Biochemist: What is the target, and how does the starting design sit on it?

Structural biologist: The target is an EIIA 2 component of the phosphoenolpyruvate-dependent sugar phosphotransferase system from Bacillota, and the binder is a 90-residue minibinder. All structures and binding effects here are computed, not measured.

Biochemist: For reference, the target sequence is MRRLEMKTRYLVIHGTADNNEQAIKLCGEALYKAGIVSENFGDLCAKRERDFPTGLPTEIPTAIPHVKDEGITENAICLLKLNHPVTFKRLDDDTEEVKTDMIFNLAIRDADEHLAVLQKMMAFLNNPEVLTKCKKLSNEETEVYLQEQLES

And the starting design is MEEGLTEEEKEEIKKEIVEEIENVIDELIEIVKEYGDEENEVLQLLKKAKRVLRRIYEEGPPLDSVIIGAYYLKGLAINETRDFLREVLQ

Structure prediction before any mutation:
Amino acid sequence: MRRLEMKTRYLVIHGTADNNEQAIKLCGEALYKAGIVSENFGDLCAKRERDFPTGLPTEIPTAIPHVKDEGITENAICLLKLNHPVTFKRLDDDTEEVKTDMIFNLAIRDADEHLAVLQKMMAFLNNPEVLTKCKKLSNEETEVYLQEQLES
Amino acid sequence: MEEGLTEEEKEEIKKEIVEEIENVIDELIEIVKEYGDEENEVLQLLKKAKRVLRRIYEEGPPLDSVIIGAYYLKGLAINETRDFLREVLQ
Repeated sequence: MRRLEMKTRYLVIHGTADNNEQAIKLCGEALYKAGIVSENFGDLCAKRERDFPTGLPTEIPTAIPHVKDEGITENAICLLKLNHPVTFKRLDDDTEEVKTDMIFNLAIRDADEHLAVLQKMMAFLNNPEVLTKCKKLSNEETEVYLQEQLES
Repeated sequence: MEEGLTEEEKEEIKKEIVEEIENVIDELIEIVKEYGDEENEVLQLLKKAKRVLRRIYEEGPPLDSVIIGAYYLKGLAINETRDFLREVLQ
């Protein structure tokens, strides 16, 4: 377990959801089963999403659901690759929507300590070449790729 | 133990991040104005990004939400300005 102390954990899952709240809950369940968050984390993220949408209207759209919660035990990113896109309202304009098949559910324990990873994450999400590669790689390969891209 | 930030320290960090990125966006706005008119789509996007950044700060979300939103908007602003300049200058 040599990478669990102060580092971000990366989980990549595949799935199907009918809407954005179901997609968020799939991510939260994976994080919960990994011991990273409380059982209700996905519900908290979904609730926050209604008030502060996280859809990103980049060339390849994504979403970054997240919530502050004392039950987060370590920093983590769960990427859900969806079989079919779901709709998110836009972070930069909540009267507009995006459809995305790539959901990055963020578990942030200490944002000030992980600012560099978050900055790299935001640059990563604005780069269609790296997102296209995430779609082509297996889930295990995507986990390694994310770590390489966000921590180098 | 420790080093958790106070609520006052978190608020100061939020303010500093928002102001820094507003200044970046203002500089990008001035650059785009040299090559486009007021109806330029990139100029309008930059102005909108600045409004959204201010809204995120004023609605009082936690520090992590401010960091995420502010750095997304910074990246968007930089990438759109870069693409605009590539088109105009080449």

Structural biologist: The binder's third helix makes most of the contacts. Its I67, I68, Y71 and Y72 cover a largely hydrophobic target surface including L56, I64, L115, L118 and M122, while its S65 hydrogen-bonds to target R48. From the second helix, V52 rests against target D92.

Biochemist: What do R55Y and I56V do?

Structural biologist: Predicted binding is reduced. Both original residues, in the second helix, only graze target L91. The variant has no reliable placement, and such faint contacts do not explain the loss.

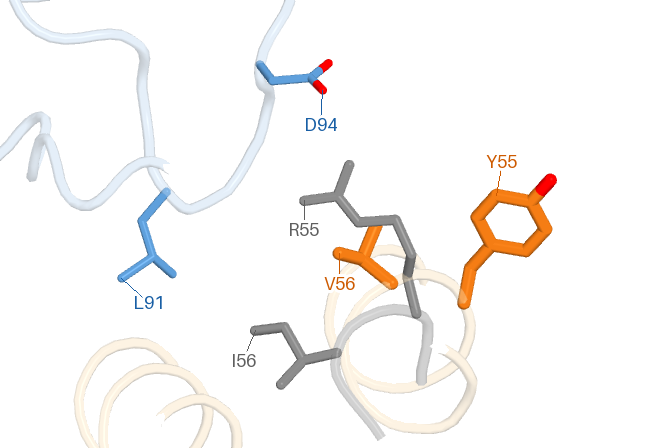
R55Y and I56V near target L91 and D94, with old side chains gray, new ones orange and target residues blue. The close-ups each come from a single predicted structure, whose polar contacts are dashed; only those that persist from model to model count as bonds in the text.

Biochemist: How about K48Q with Y72W?

Structural biologist: The pair is predicted to be harmless, with no gain either. Binder K48 forms a salt bridge with target D93 but sits near the like-charged R90, so a neutral glutamine might remove both attraction and repulsion. Y72 lies against target L56. The variant's pose is uncertain, and the starting design remains the running best.

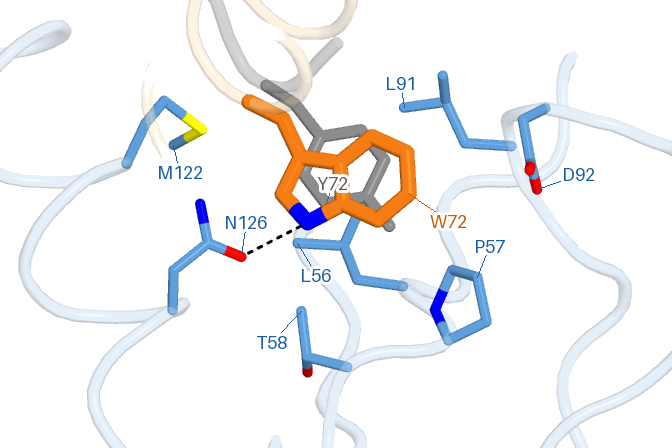
Y72W among target L56, P57, T58 and M122.

Biochemist: And G36A with V52T?

Structural biologist: Computed binding goes up, making this the running best. Loop position 36 has no lasting target contact before or after. T52 meets target D92 as valine does, and its hydroxyl may suit that acidic neighbor better. Yet binder I68 loses target I108, and Y71 loses L115, so the contacts hardly explain the gain.

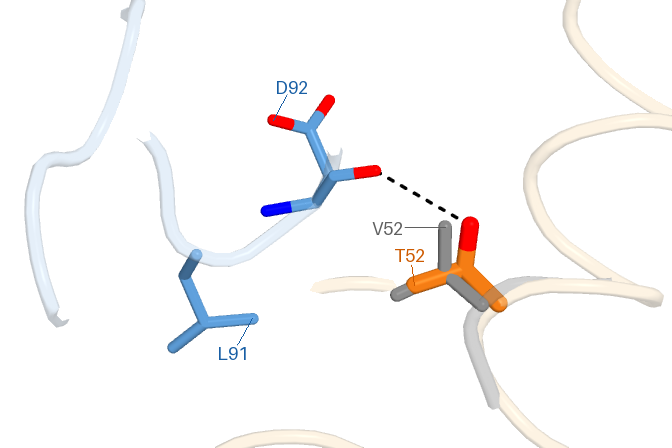
V52T beside target L91 and D92.

Biochemist: What comes of K33M, L46I, S65I and Y72K?

Structural biologist: That variant ranks far lower. Binder K33 and L46 are off the interface. Isoleucine cannot make S65's hydrogen bonds to target R48 and H66, and lysine puts a charge where Y72 meets target L56. Either could matter, but the model cannot place this variant with confidence.

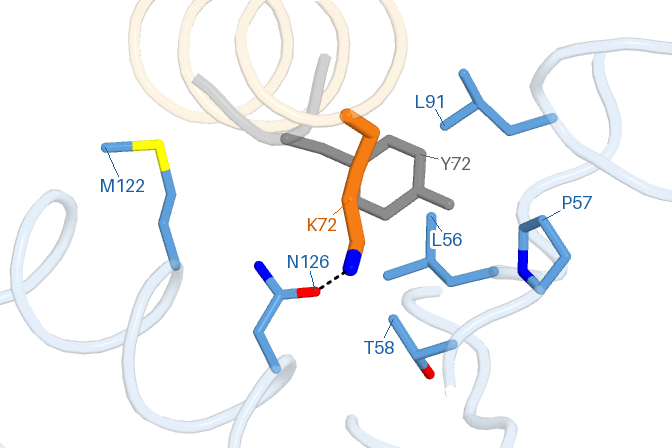
Y72K near target L56, P57 and M122.

Biochemist: What about S65I with G69A?

Structural biologist: Predicted binding is greatly improved, and this becomes the running best. I65 trades serine's hydrogen bonds for packing against target F52, while position 69 still just brushes target L91. The binder shifts: its P62 also reaches F52, I56 meets target D92, and D64 forms a salt bridge with target R48, though L5 leaves target D112.

Covering the aromatic ring while giving the arginine a charged partner plausibly helps, as may alanine's preference for helices. Neither substitution is isolated, but S65I evidently need not be harmful.

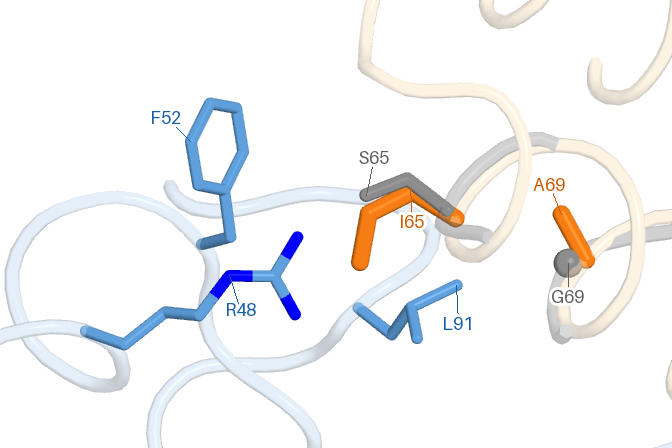
S65I and G69A near target R48, F52 and L91, with the old binder laid onto the new pose.

Biochemist: How do D64F and I65L fare?

Structural biologist: They are predicted to be very harmful. Phenylalanine can replace neither D64's salt bridge to target R48 nor its hydrogen bond to target H66, and leucine reshapes the side chain facing target F52. Losing the polar pairing is a likely cause, though no dependable pose emerges.

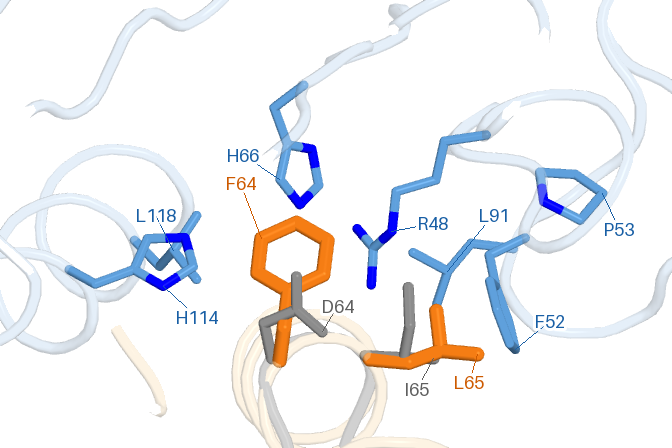
D64F and I65L near target R48, F52 and H66, with the variant laid onto the earlier design's pose.

Biochemist: What happens with Y72L and L73F?

Structural biologist: Computed binding goes down sharply. In the running best, Y72 spreads across target L56, P57, T58 and D92, with a backbone hydrogen bond to N126, while L73 has no stable contact. Leucine may cover less of that patch, but the variant's position is unresolved.

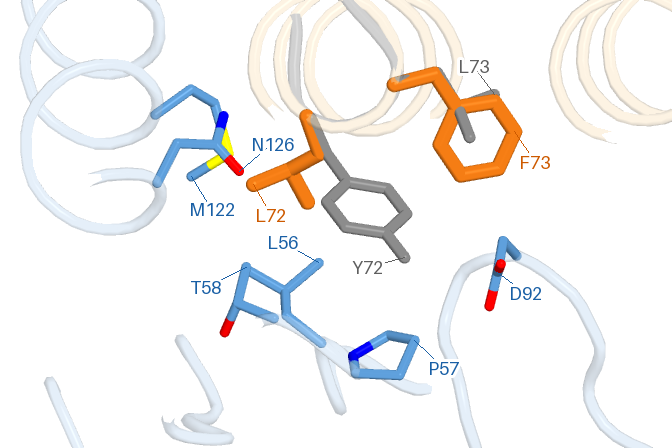
Y72L and L73F near target L56, P57 and D92, with the variant laid onto the earlier design's pose.

Biochemist: And M1P, I56Q, I68A and N79R together?

Structural biologist: The design is predicted to bind worse. Binder I68 nestles among target I64, L91, L118 and M122, whereas alanine reaches only L91. Q56 hydrogen-bonds to the target backbone at L91 and D92, R79 swaps a hydrogen bond to target N126 for a salt bridge with E59, and P1 makes no steady contact. The lost hydrophobic packing may outweigh the new polar bonds.

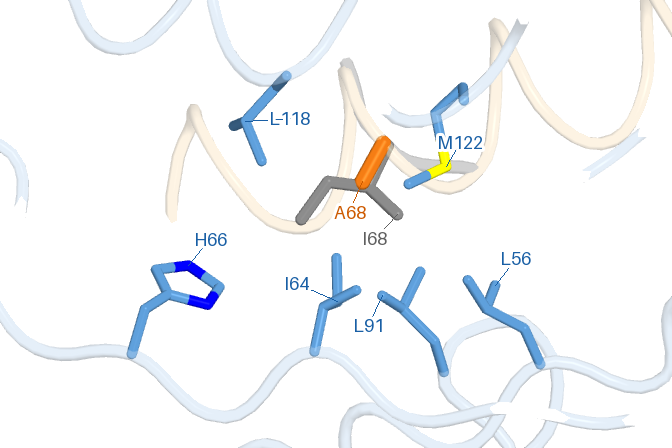
I68A amid target I64, L91, L118 and M122.

Biochemist: What does the trial with L43V and Y72L give?

Structural biologist: It ranks much lower. Binder L43 is away from the target, so valine might disturb the fold, while Y72L again removes the ring from target L56, P57 and T58. With no trustworthy pose, the cause stays open.

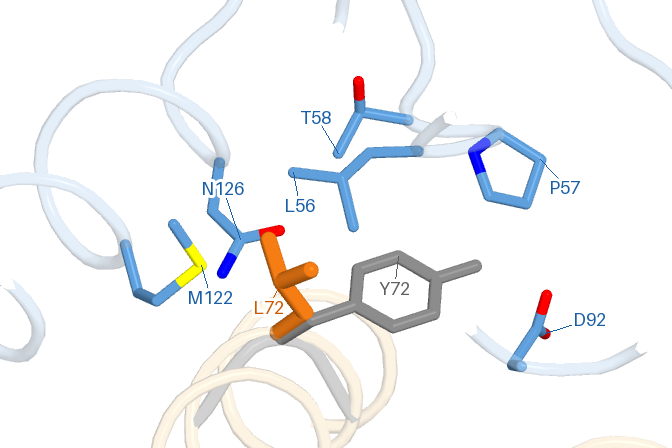
Y72L near target L56, P57 and T58, with the variant laid onto the earlier design's pose.

Biochemist: How about E3I, Y72W, L76I and N79G?

Structural biologist: Predicted binding is strongly reduced. W72 keeps tyrosine's contacts and adds a hydrogen bond to target N126, while positions 3 and 76 remain marginal. G79 loses asparagine's bond to the N126 backbone and may loosen the helix, but the contacts do not account for so large a drop.

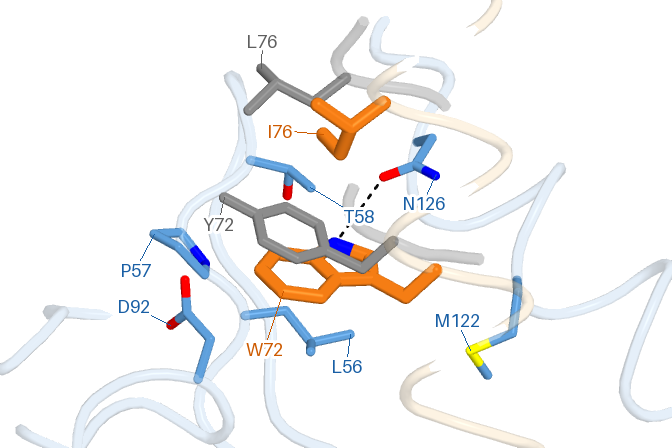
Y72W and L76I near target P57, T58 and N126.

Biochemist: What about M1P, I67V, Y72L and L73F?

Structural biologist: This combination is predicted to be helpful and becomes the running best. P1 gains a backbone hydrogen bond to target K68, and V67 keeps isoleucine's contact with target L115. L72 gives up target L56 and T58 but retains P57, D92 and N126 and adds M122. F73 now lies against D92.

Y72L and L73F alone rank far lower, so M1P, I67V or both change their effect. Perhaps the smaller valine lets the helix settle differently.

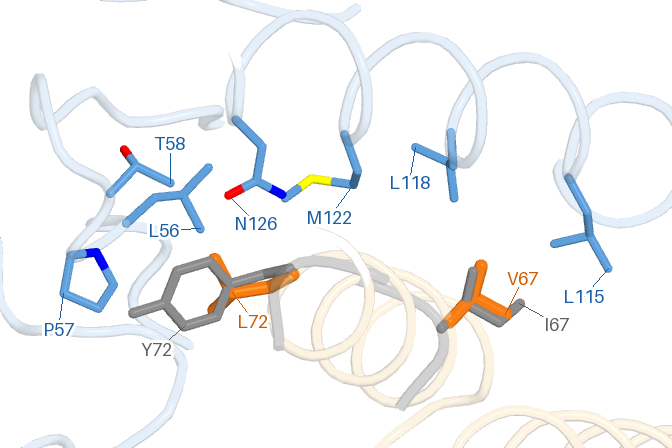
Y72L and I67V near target P57, L115 and M122.

Biochemist: And R55I with I56Y?

Structural biologist: Computed binding goes down steeply. By now binder R55 hydrogen-bonds to the backbone of target D92, and I56 sits against that residue. Isoleucine's side chain cannot donate the bond, and tyrosine may crowd the loop, although the variant's placement is doubtful.

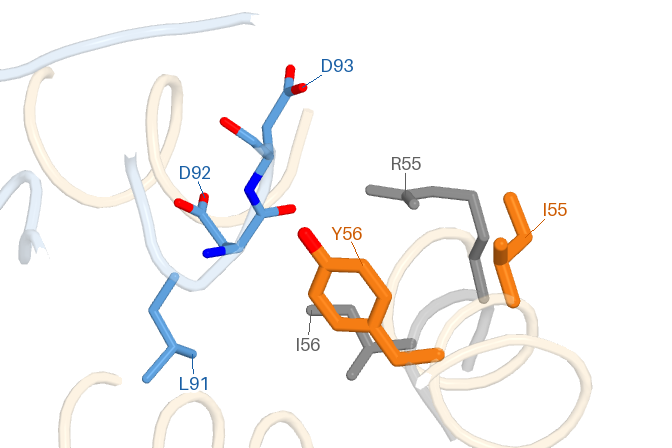
I56Y and R55I near target L91, D92 and D93, with the variant laid onto the earlier design's pose.

Biochemist: What do L5K and D64E do?

Structural biologist: The variant is predicted to bind far worse. Binder L5 only skims target D112. Glutamate keeps D64's charge, but its extra length may misalign the bonds to target R48 and H66. No clear pose results, and L5K could also contribute.

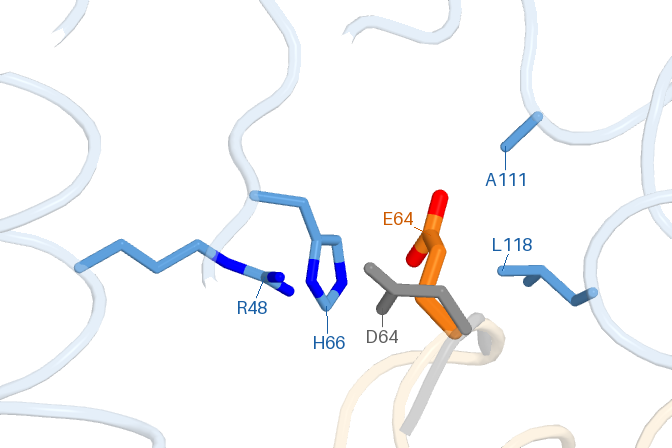
D64E near target R48 and H66, with the variant laid onto the earlier design's pose.

Biochemist: How do I13Y, I68F, Y71S and L76H turn out?

Structural biologist: They are predicted to be highly harmful. Phenylalanine may overfill I68's hydrophobic pocket, and serine removes the Y71 ring that lies on target Q119 and M122. Binder I13 and L76 are peripheral. The model finds no convincing arrangement to check this against.

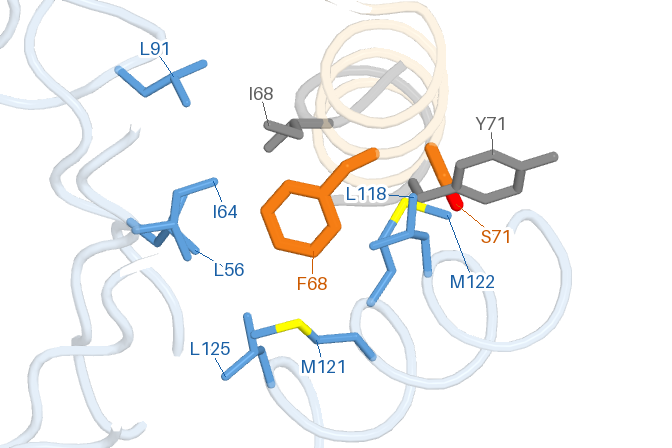
I68F and Y71S near target I64, L118 and M122.

Biochemist: What about P1N, K33M, L43V and R86K?

Structural biologist: That design ranks far lower. Of the original residues, only P1 contacts the target, through the backbone bond to K68. Asparagine may make the terminus floppier, or the other substitutions may unsettle the fold. The pose is too uncertain to tell.

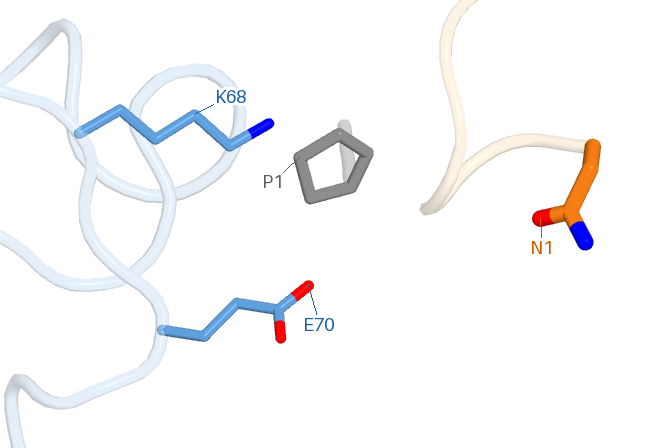
P1N near target K68 and E70, with the variant laid onto the earlier design's pose.

Biochemist: And D64Q with N79H?

Structural biologist: Predicted binding is severely reduced. Glutamine lacks the charge D64 offers target R48, and histidine may not preserve N79's bond to the backbone of target N126. The binder's placement is again unreliable.

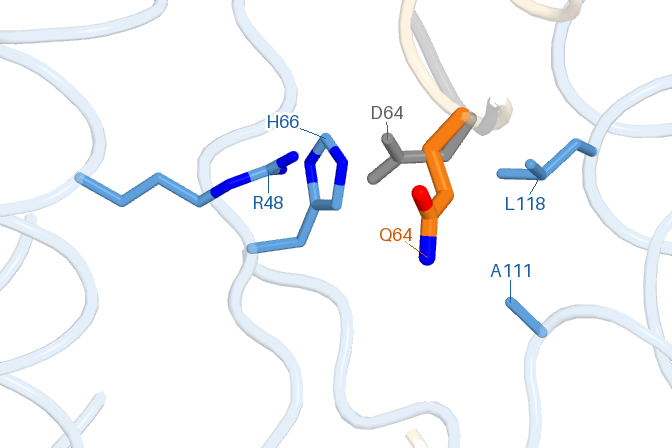
D64Q near target R48 and H66, with the variant laid onto the earlier design's pose.

Biochemist: Which design is best overall?

Structural biologist: The one carrying M1P, G36A, V52T, S65I, I67V, G69A, Y72L and L73F. It has a confidently modelled interface and is predicted to bind far better than the start. Its sequence is PEEGLTEEEKEEIKKEIVEEIENVIDELIEIVKEYADEENEVLQLLKKAKRTLRRIYEEGPPLDIVVIAAYLFKGLAINETRDFLREVLQ

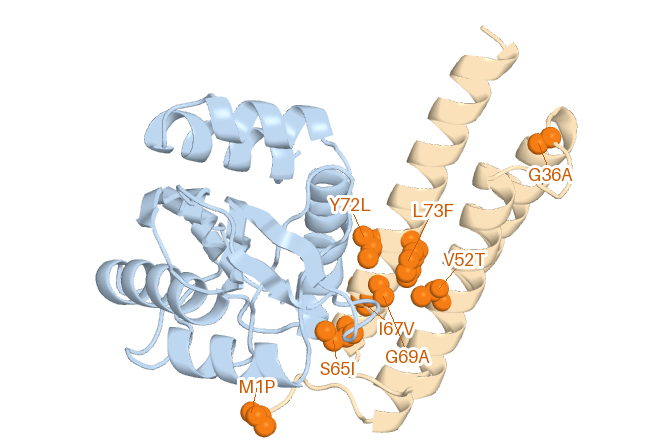
The final complex, with the target pale blue, the binder pale orange and side chains that differ from the start as orange spheres.

Biochemist: So what does this target want from a binder?

Structural biologist: The predictions favor a helix with a hydrophobic face: isoleucine at 68 among target I64, L91, L118 and M122, isoleucine at 65 on F52, valine at 67 on L115, and tyrosine at 71 on Q119 and M122. Binder L72 and F73 cover target P57 and D92, but are favored only alongside P1 and V67.

Around that face, they favor aspartate at 64 for target R48 and H66, binder R55 and I56 at target D92, and binder N79 at target N126. They argue against replacing D64, even with glutamate, resizing I68, shrinking Y71 or putting a charge at 72. Every trial combines substitutions, so these preferences are inferences.